Designing a minibinder against a bacterial Rieske domain-containing protein

The surface that this binder covers on its target, a bacterial Rieske domain-containing protein, has two main parts. A pair of strands and their connecting loop expose a proline and a tyrosine, and a neighbouring patch presents tryptophans and histidines, with charged side chains nearby.

The target sequence is: MSRHVVCSADELPPGARRTAFVDGREIALFNVGGQLHALLNRCPHGGARICNGVITGIATSSGPGDYRLERDGEFLRCPWHGWEFELATGQSWCDPRTTRLRNYEVRRESGGNLVKGPYVAERFPVVVENDYIIVEL

The starting binder, 88 residues long, is: MKEKVLKAKRLKASGKPLVVEVGGEVQAIPKESSAYKTAYKFVLMIAKAYKSFEAFEKEVYKLAEFFNSVGLATEAEVAKAILEKLSN

Predicted starting complex, target first:
């Protein structure tokens, strides 16, 4: 593991994003309400640049005309095919289909009916030290 | 049973991806994606709630407006694509 100074903390304020090359990899960095995330800047599904994704939540509804966004800020939506990744884990969420489970409706979460998907966005440790942002590879 | 609900179920059962345009790019959205699943679930809910195709169509456009307003552009396009398939 090596530690890399990417930028000053002032260059990635809450709500900001940027990219950096770290040890030959392009890393997408996000500051979501003070929480830092570092991900490989390549969607594992189709190769889209993750830095171009939309940070959002889960759409829910109790009936027609009643639509809400829940857990806003917790997910990153790939810009190409709409794959949704939880920022804290990199785990994609969708309705996964396995051969053993084709006959069942899989239901995991109240409010969203999401289940784990087949893709995991690669994440890296990121911390602030002495007013600098450090990524670990 | 309403024809649009039956058509929606047959569409999903076909297993074919829905082809949509998002941000100027044509994309094939597989039924396994969260975008497809979310859009389909909401469109099916709306289809079950309304007898009139006109009322159903109007509400699907409102749903698409909601999706766009919260940054879920792919879901908006998938919902509209489902509506188009049910219109034929």

All structures and effects on binding described here come from computation, not measurement. Each trial alters the reference, meaning the best design so far, and is compared with it. Substitutions are always in the binder, and target residues are identified as such.

Trial 1 puts valine in place of Ile46, serine in place of Gly71 and arginine in place of Glu75. Predicted affinity is much lower, and no reliable complex emerges. Ile46 and Gly71 only graze the target, but Glu75 forms a salt bridge with target Arg77. Turning that attraction into repulsion is a plausible cause, though it is not tested alone.

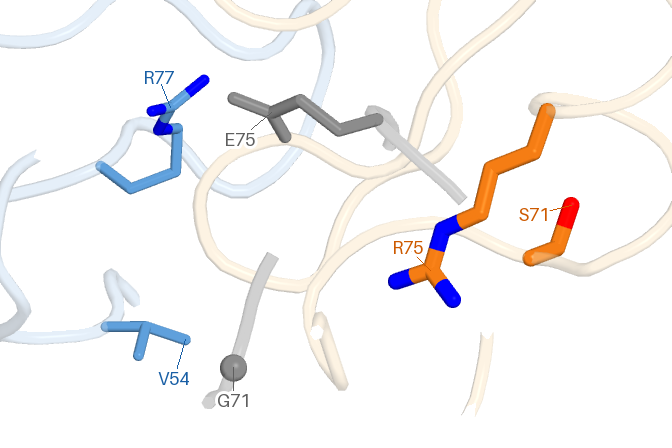
Serine at 71 and arginine at 75, overlaid on the reference pose near target Val54 and Arg77, with old side chains gray, new ones orange and target residues blue. These views use one predicted model apiece and draw its polar contacts as dashes; some don't hold up in repeat predictions, and the text doesn't count them.

Trial 2, with glutamine in place of Lys37 and arginine in place of Leu63, is predicted to diminish binding greatly. The binder cannot be placed with confidence. Removing Lys37 should, if anything, ease repulsion from target Arg97, so suspicion falls on position 63, where a long, charged side chain replaces a leucine resting against target Tyr67.

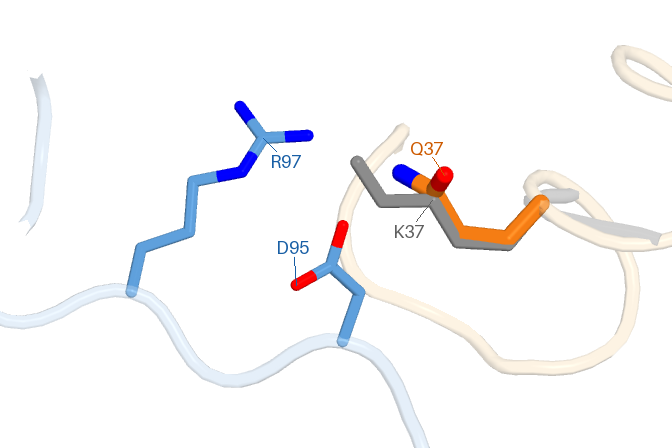
Glutamine at 37, overlaid on the reference pose near target Asp95 and Arg97.

Trial 3 has aspartate in place of Glu65 and isoleucine in place of Thr74. Predicted affinity is higher. Position 65 makes no lasting contact in either form, while position 74 shifts from target Gly82 to target His81, whose ring may suit a larger, nonpolar neighbour. Binder Ser34 also gains contacts with target Trp83 and Glu84. Both substitutions enter the reference.

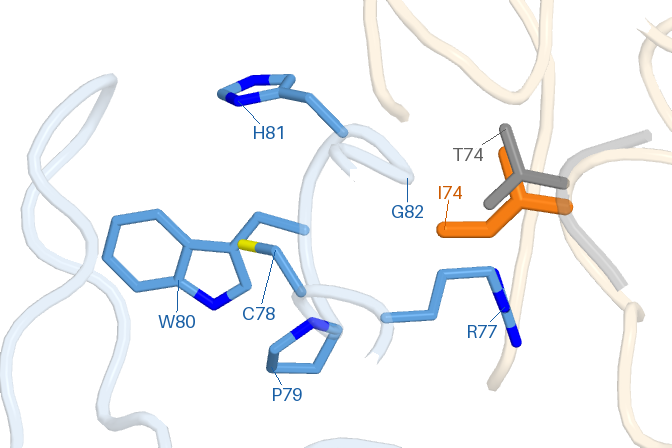
Isoleucine in place of Thr74, beside the target stretch from Arg77 to Gly82.

In trial 4, tyrosine in place of Met45 and serine in place of Gly71 are predicted to diminish binding. The flexible methionine lies along target Ser61, Gly63 and Pro64, whereas tyrosine meets only the serine. Position 71 loses its backbone hydrogen bond to target Arg77, and binder Glu59 loses its hydrogen bonds to target Gly65 and Tyr67. Either substitution could be responsible.

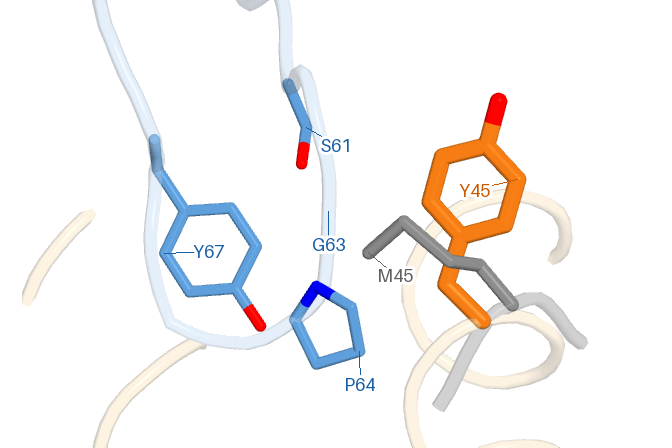
Tyrosine in place of Met45, with target Ser61, Gly63, Pro64 and Tyr67.

Trial 5 puts histidine in place of Met45 and tyrosine in place of Gly71. Predicted affinity is far lower, with no dependable pose. The same reference contacts are at stake. A rigid ring may follow the target loop less well than methionine, and the binder loop at 71 may need glycine's small size.

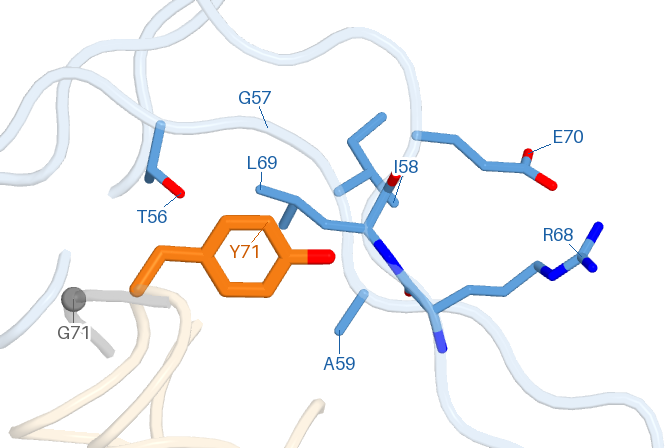
Tyrosine at 71, overlaid on the reference pose near target Thr56 to Ala59 and Arg68 to Glu70.

Trial 6 combines proline in place of Ala28, arginine in place of Lys62 and threonine in place of Ile74, and predicted affinity is lower. Contacts at 28 and 62 are unchanged. Threonine trades packing against target His81 for a hydrogen bond to target Arg77, while binder Gln27 and Ile29 lose their hold on target Trp80 and His81. Proline may distort the strand between them, so the reversion cannot take all the blame.

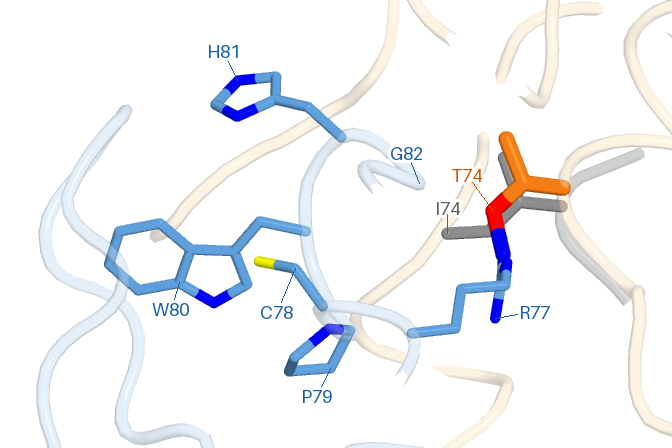
Threonine in place of Ile74, with target Arg77, Trp80 and His81.

Trial 7 introduces lysine in place of Ile29 and phenylalanine in place of Met45. The pair is predicted to diminish binding sharply, and no convincing complex forms. Ile29 ordinarily leans on target His81 and Met45 on the loop around target Pro64, so both parts of the interface may be disturbed at once.

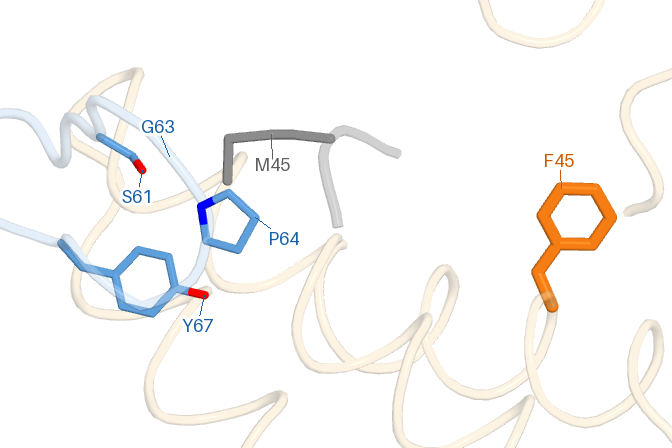
Phenylalanine at 45, overlaid on the reference pose near target Ser61, Gly63, Pro64 and Tyr67.

Trial 8 has glycine in place of Lys37, glutamate in place of Tyr50 and asparagine in place of Phe66. Predicted affinity is much lower, and the pose is uncertain. In the reference, Lys37 hydrogen-bonds to the backbone of target Cys94, Tyr50 covers target Pro64, and Phe66 lies against target Tyr67 and Arg68. Losing both rings probably removes useful packing, and glycine can also destabilize a helix.

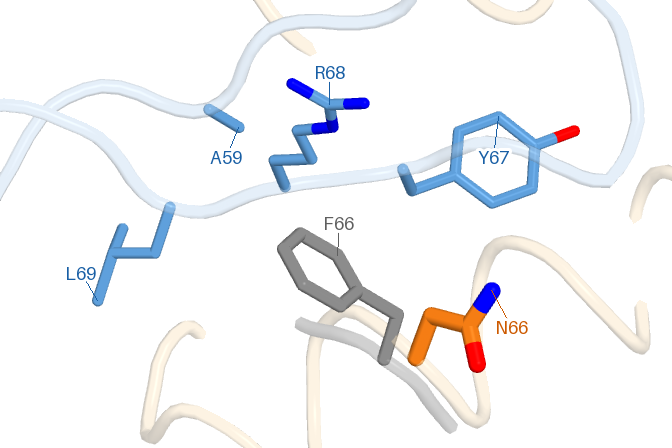
Asparagine in place of Phe66, with target Ala59, Tyr67, Arg68 and Leu69.

In trial 9, valine in place of Leu63, aspartate in place of Phe66 and tyrosine in place of Gly71 are predicted to diminish binding greatly. There is no trustworthy structure to inspect. Leu63 and Phe66 both shelter target Tyr67, which smaller or charged replacements would probably do poorly, and bulk at 71 may add to the cost.

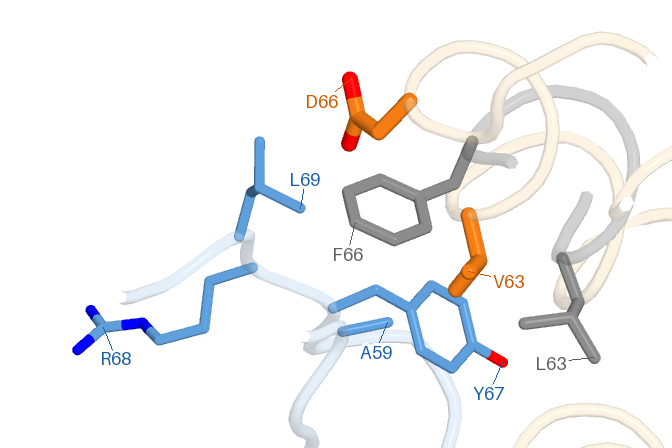
Aspartate at 66 and valine at 63, overlaid on the reference pose near target Tyr67 and Arg68.

Trial 10 puts tyrosine in place of Lys12, histidine in place of Gln27 and arginine in place of Lys41. The combination is predicted to boost binding. Histidine rests on target Trp80 as glutamine does, arginine just brushes target Ala59, and position 12 makes no persistent contact. These small differences do not explain the gain. All three substitutions are carried forward.

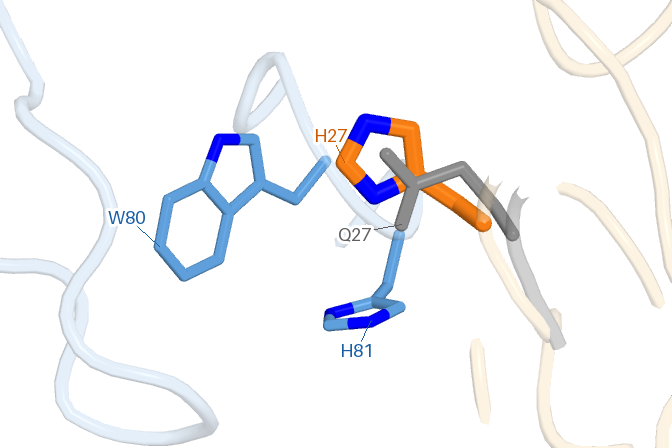
Histidine in place of Gln27, with target Trp80 and His81.

Trial 11 brings phenylalanine in place of Tyr50, valine in place of Phe66 and lysine in place of Leu72. Predicted affinity is lower. Position 50 still covers target Pro64, and valine keeps target Tyr67 but loses target Arg68. Lysine gains a hydrogen bond to the backbone of target Gly57 and a salt bridge with target Glu84, yet sets a positive charge beside target Arg77, where leucine simply packs. Repulsion or lost packing may outweigh the new bonds.

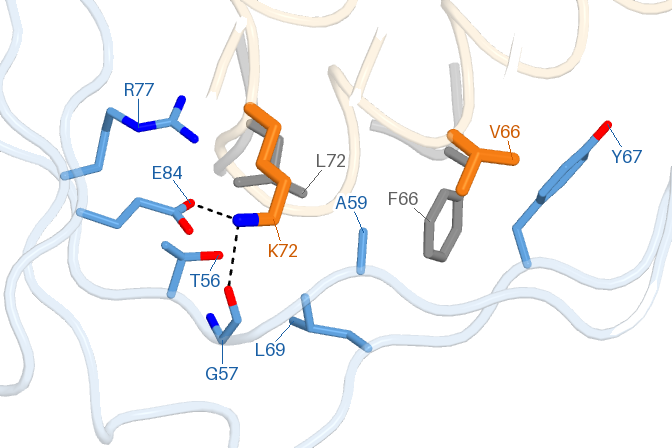
Lysine at 72 and valine at 66, with target Gly57, Tyr67, Arg77 and Glu84.

Trial 12, with glutamine in place of His27 and aspartate in place of Glu75, leaves predicted affinity about the same. Glutamine maintains the contact with target Trp80, and the shorter acid still pairs with target Arg77. Both exchanges appear tolerable, but the reference stays as it is.

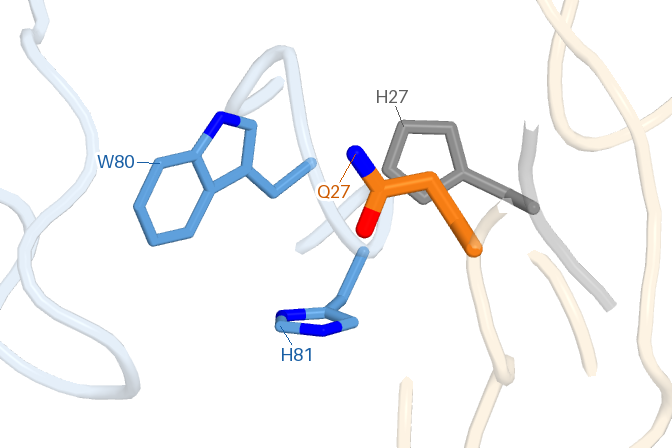
Glutamine in place of His27, with target Trp80 and His81.

Trial 13 has alanine in place of Phe67 and lysine in place of Glu75. Predicted affinity is far lower, and the binder finds no well-defined position. Binder Phe67 only skims target Ala59, though it may support the binder's own fold. As in trial 1, a positive side chain replaces the partner of target Arg77, which strengthens the case for repulsion.

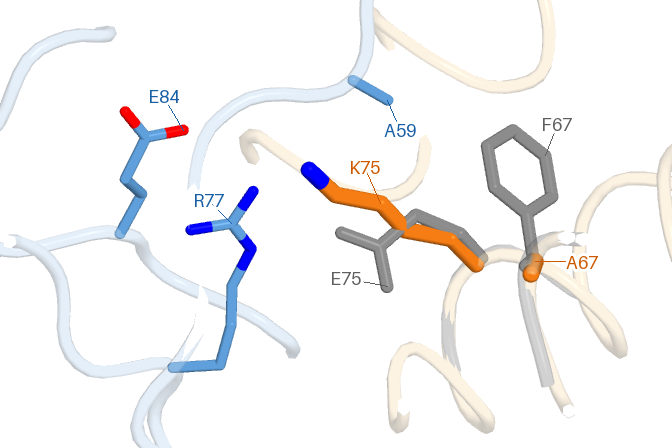
Lysine at 75 and alanine at 67, overlaid on the reference pose near target Ala59, Arg77 and Glu84.

In trial 14, isoleucine in place of Pro30 and aspartate in place of Leu72 are predicted to diminish binding markedly. Position 30 trades target His81 for target Trp83. Aspartate forms a salt bridge with target Arg77 but gives up leucine's contact with target Thr56, to which binder Val70 also loses its backbone hydrogen bond. Binder Ile74 leaves target His81 as well. A new salt bridge apparently cannot pay for this rearrangement.

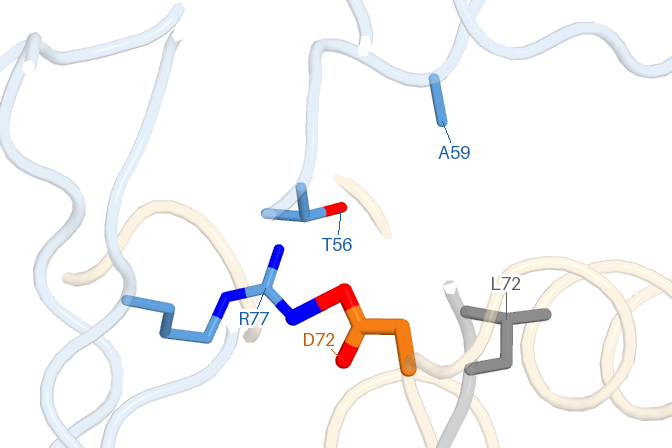
Aspartate in place of Leu72, with target Thr56, Ala59 and Arg77.

Trial 15 puts valine in place of Glu32 and methionine in place of Ser34, and predicted affinity is lower. Valine keeps the contact with target Trp83. Methionine reaches target Trp93 but lacks serine's hydrogen bond to the backbone of target Glu84, and the backbone bond between binder Ala35 and target Gly82 disappears. A small residue at 34 may let the chains approach closely.

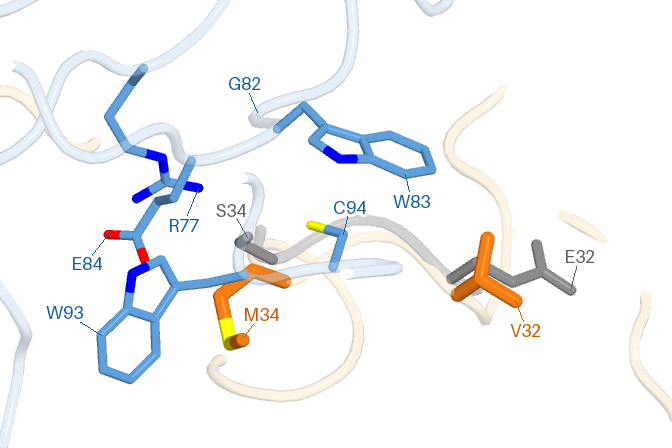
Methionine at 34 and valine at 32, with target Gly82, Trp83, Glu84 and Trp93.

Trial 16 pairs glutamine in place of Lys37 with aspartate in place of Glu75. Predicted affinity is higher, and both join the reference. Position 37 moves from target Cys94 to target Asp95, and the salt bridge to target Arg77 persists. Binder Ser34 gains a hydrogen bond to the backbone of target Trp93, and binder Ile74 reaches target Trp80. Those gains also appear in trial 12, so they are not a full explanation. Glutamine's acceptability here points further to arginine at 63 as the trouble in trial 2.

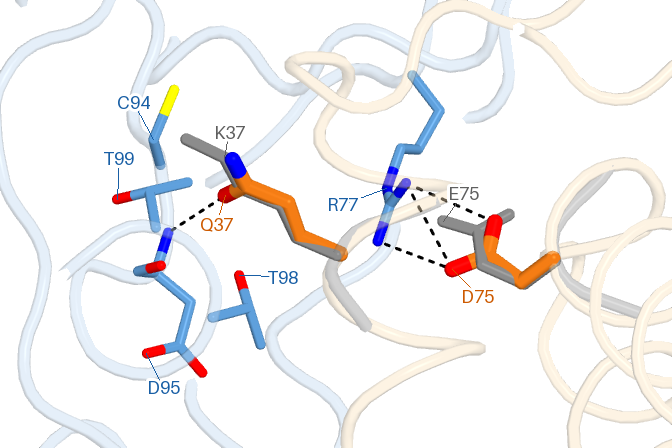
Glutamine at 37 and aspartate at 75 near target Arg77, Cys94 and Asp95, with the old binder overlaid on the new pose.

Trial 17, with phenylalanine in place of His27 and asparagine in place of Lys62, is predicted to diminish binding greatly. Phenylalanine fails to keep histidine's contact with target Trp80, while asparagine gains only a glancing touch on target Tyr67. Since glutamine also holds that tryptophan, polarity may matter more at 27 than an aromatic ring.

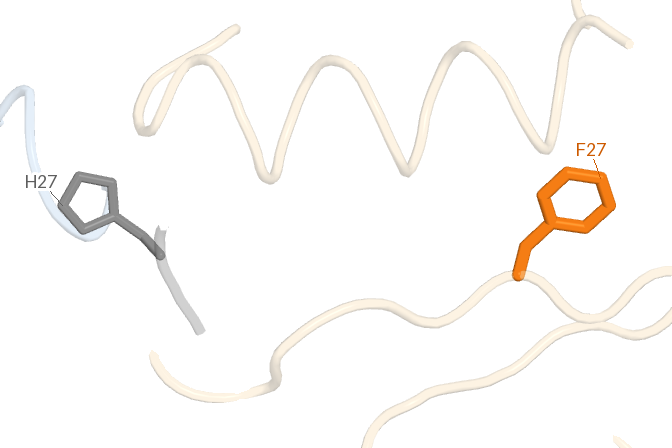
Phenylalanine in place of His27, with the old binder overlaid on the new pose and no target residue near enough to draw.

Trial 18 has leucine in place of Glu25 and valine in place of Glu59. Predicted affinity is much lower. Position 25 loses only a faint contact with target Trp80. Glu59, however, hydrogen-bonds to the backbone of target Gly65 and to target Tyr67 while lying against target Pro64. Valine's short, nonpolar side chain cannot make those bonds, which is the likelier cause.

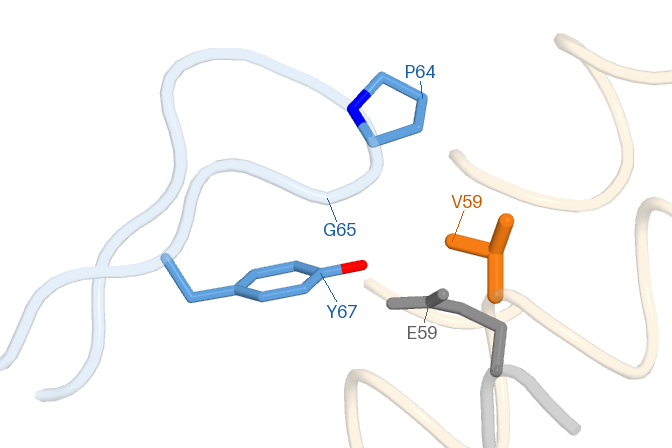
Valine in place of Glu59, with target Pro64, Gly65 and Tyr67.

In trial 19, leucine in place of Phe42 and threonine in place of Met45 are predicted to diminish binding. Phenylalanine spans the target's Ala59, Thr60, Ser61 and Tyr67, whereas leucine scarcely reaches the serine. Threonine has no stable contact with the loop that methionine covers. Both replacements seem too small to fill the space.

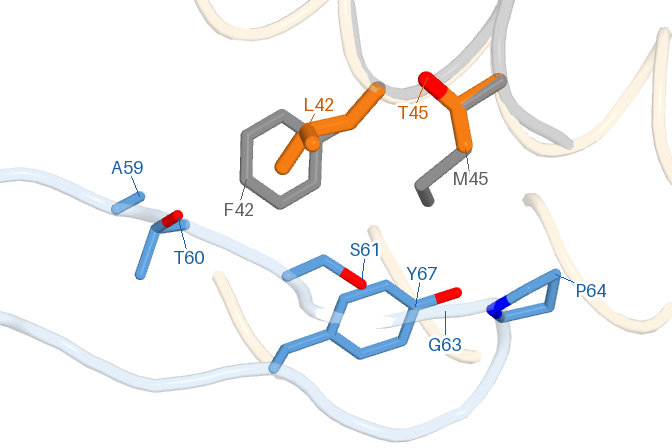
Leucine at 42 and threonine at 45, with target Ala59 to Ser61, Gly63, Pro64 and Tyr67.

The best design overall comes from trial 16, and its predicted affinity is far higher than that of the start, with a confidently modelled interface. It carries Tyr12, His27, Gln37, Arg41, Asp65, Ile74 and Asp75 as its new residues.

Its sequence is: MKEKVLKAKRLYASGKPLVVEVGGEVHAIPKESSAYQTAYRFVLMIAKAYKSFEAFEKEVYKLADFFNSVGLAIDAEVAKAILEKLSN

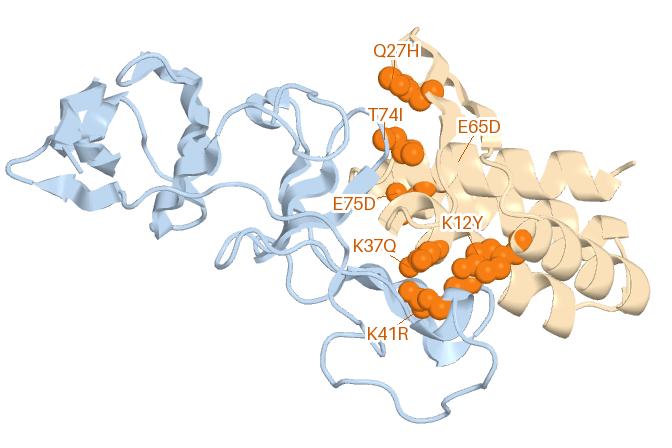
The whole final complex, with the target pale blue, the binder pale orange and side chains that differ from the start as orange spheres.

Because substitutions always come in groups here, the preferences of single positions remain inferences. Around target Pro64 and Tyr67, the predictions favor a broad nonpolar face on the binder: aromatic rings at 42 and 66, flexible methionine at 45 and leucine at 63, with glutamate at 59 supplying hydrogen bonds. Along target Trp80 to Glu84, they favor histidine or glutamine at binder position 27, isoleucine at 29 and 74, proline at 30 and a small, hydrogen-bonding serine at 34. Beside target Arg77, they favor either acid at 75, with glycine at 71 and leucine at 72.

The predictions disfavor positive charge facing target Arg77, smaller or charged replacements in the nonpolar face, rings at 45 and added bulk at 34 or 71. They also argue against gaining a salt bridge at the expense of existing packing and backbone hydrogen bonds.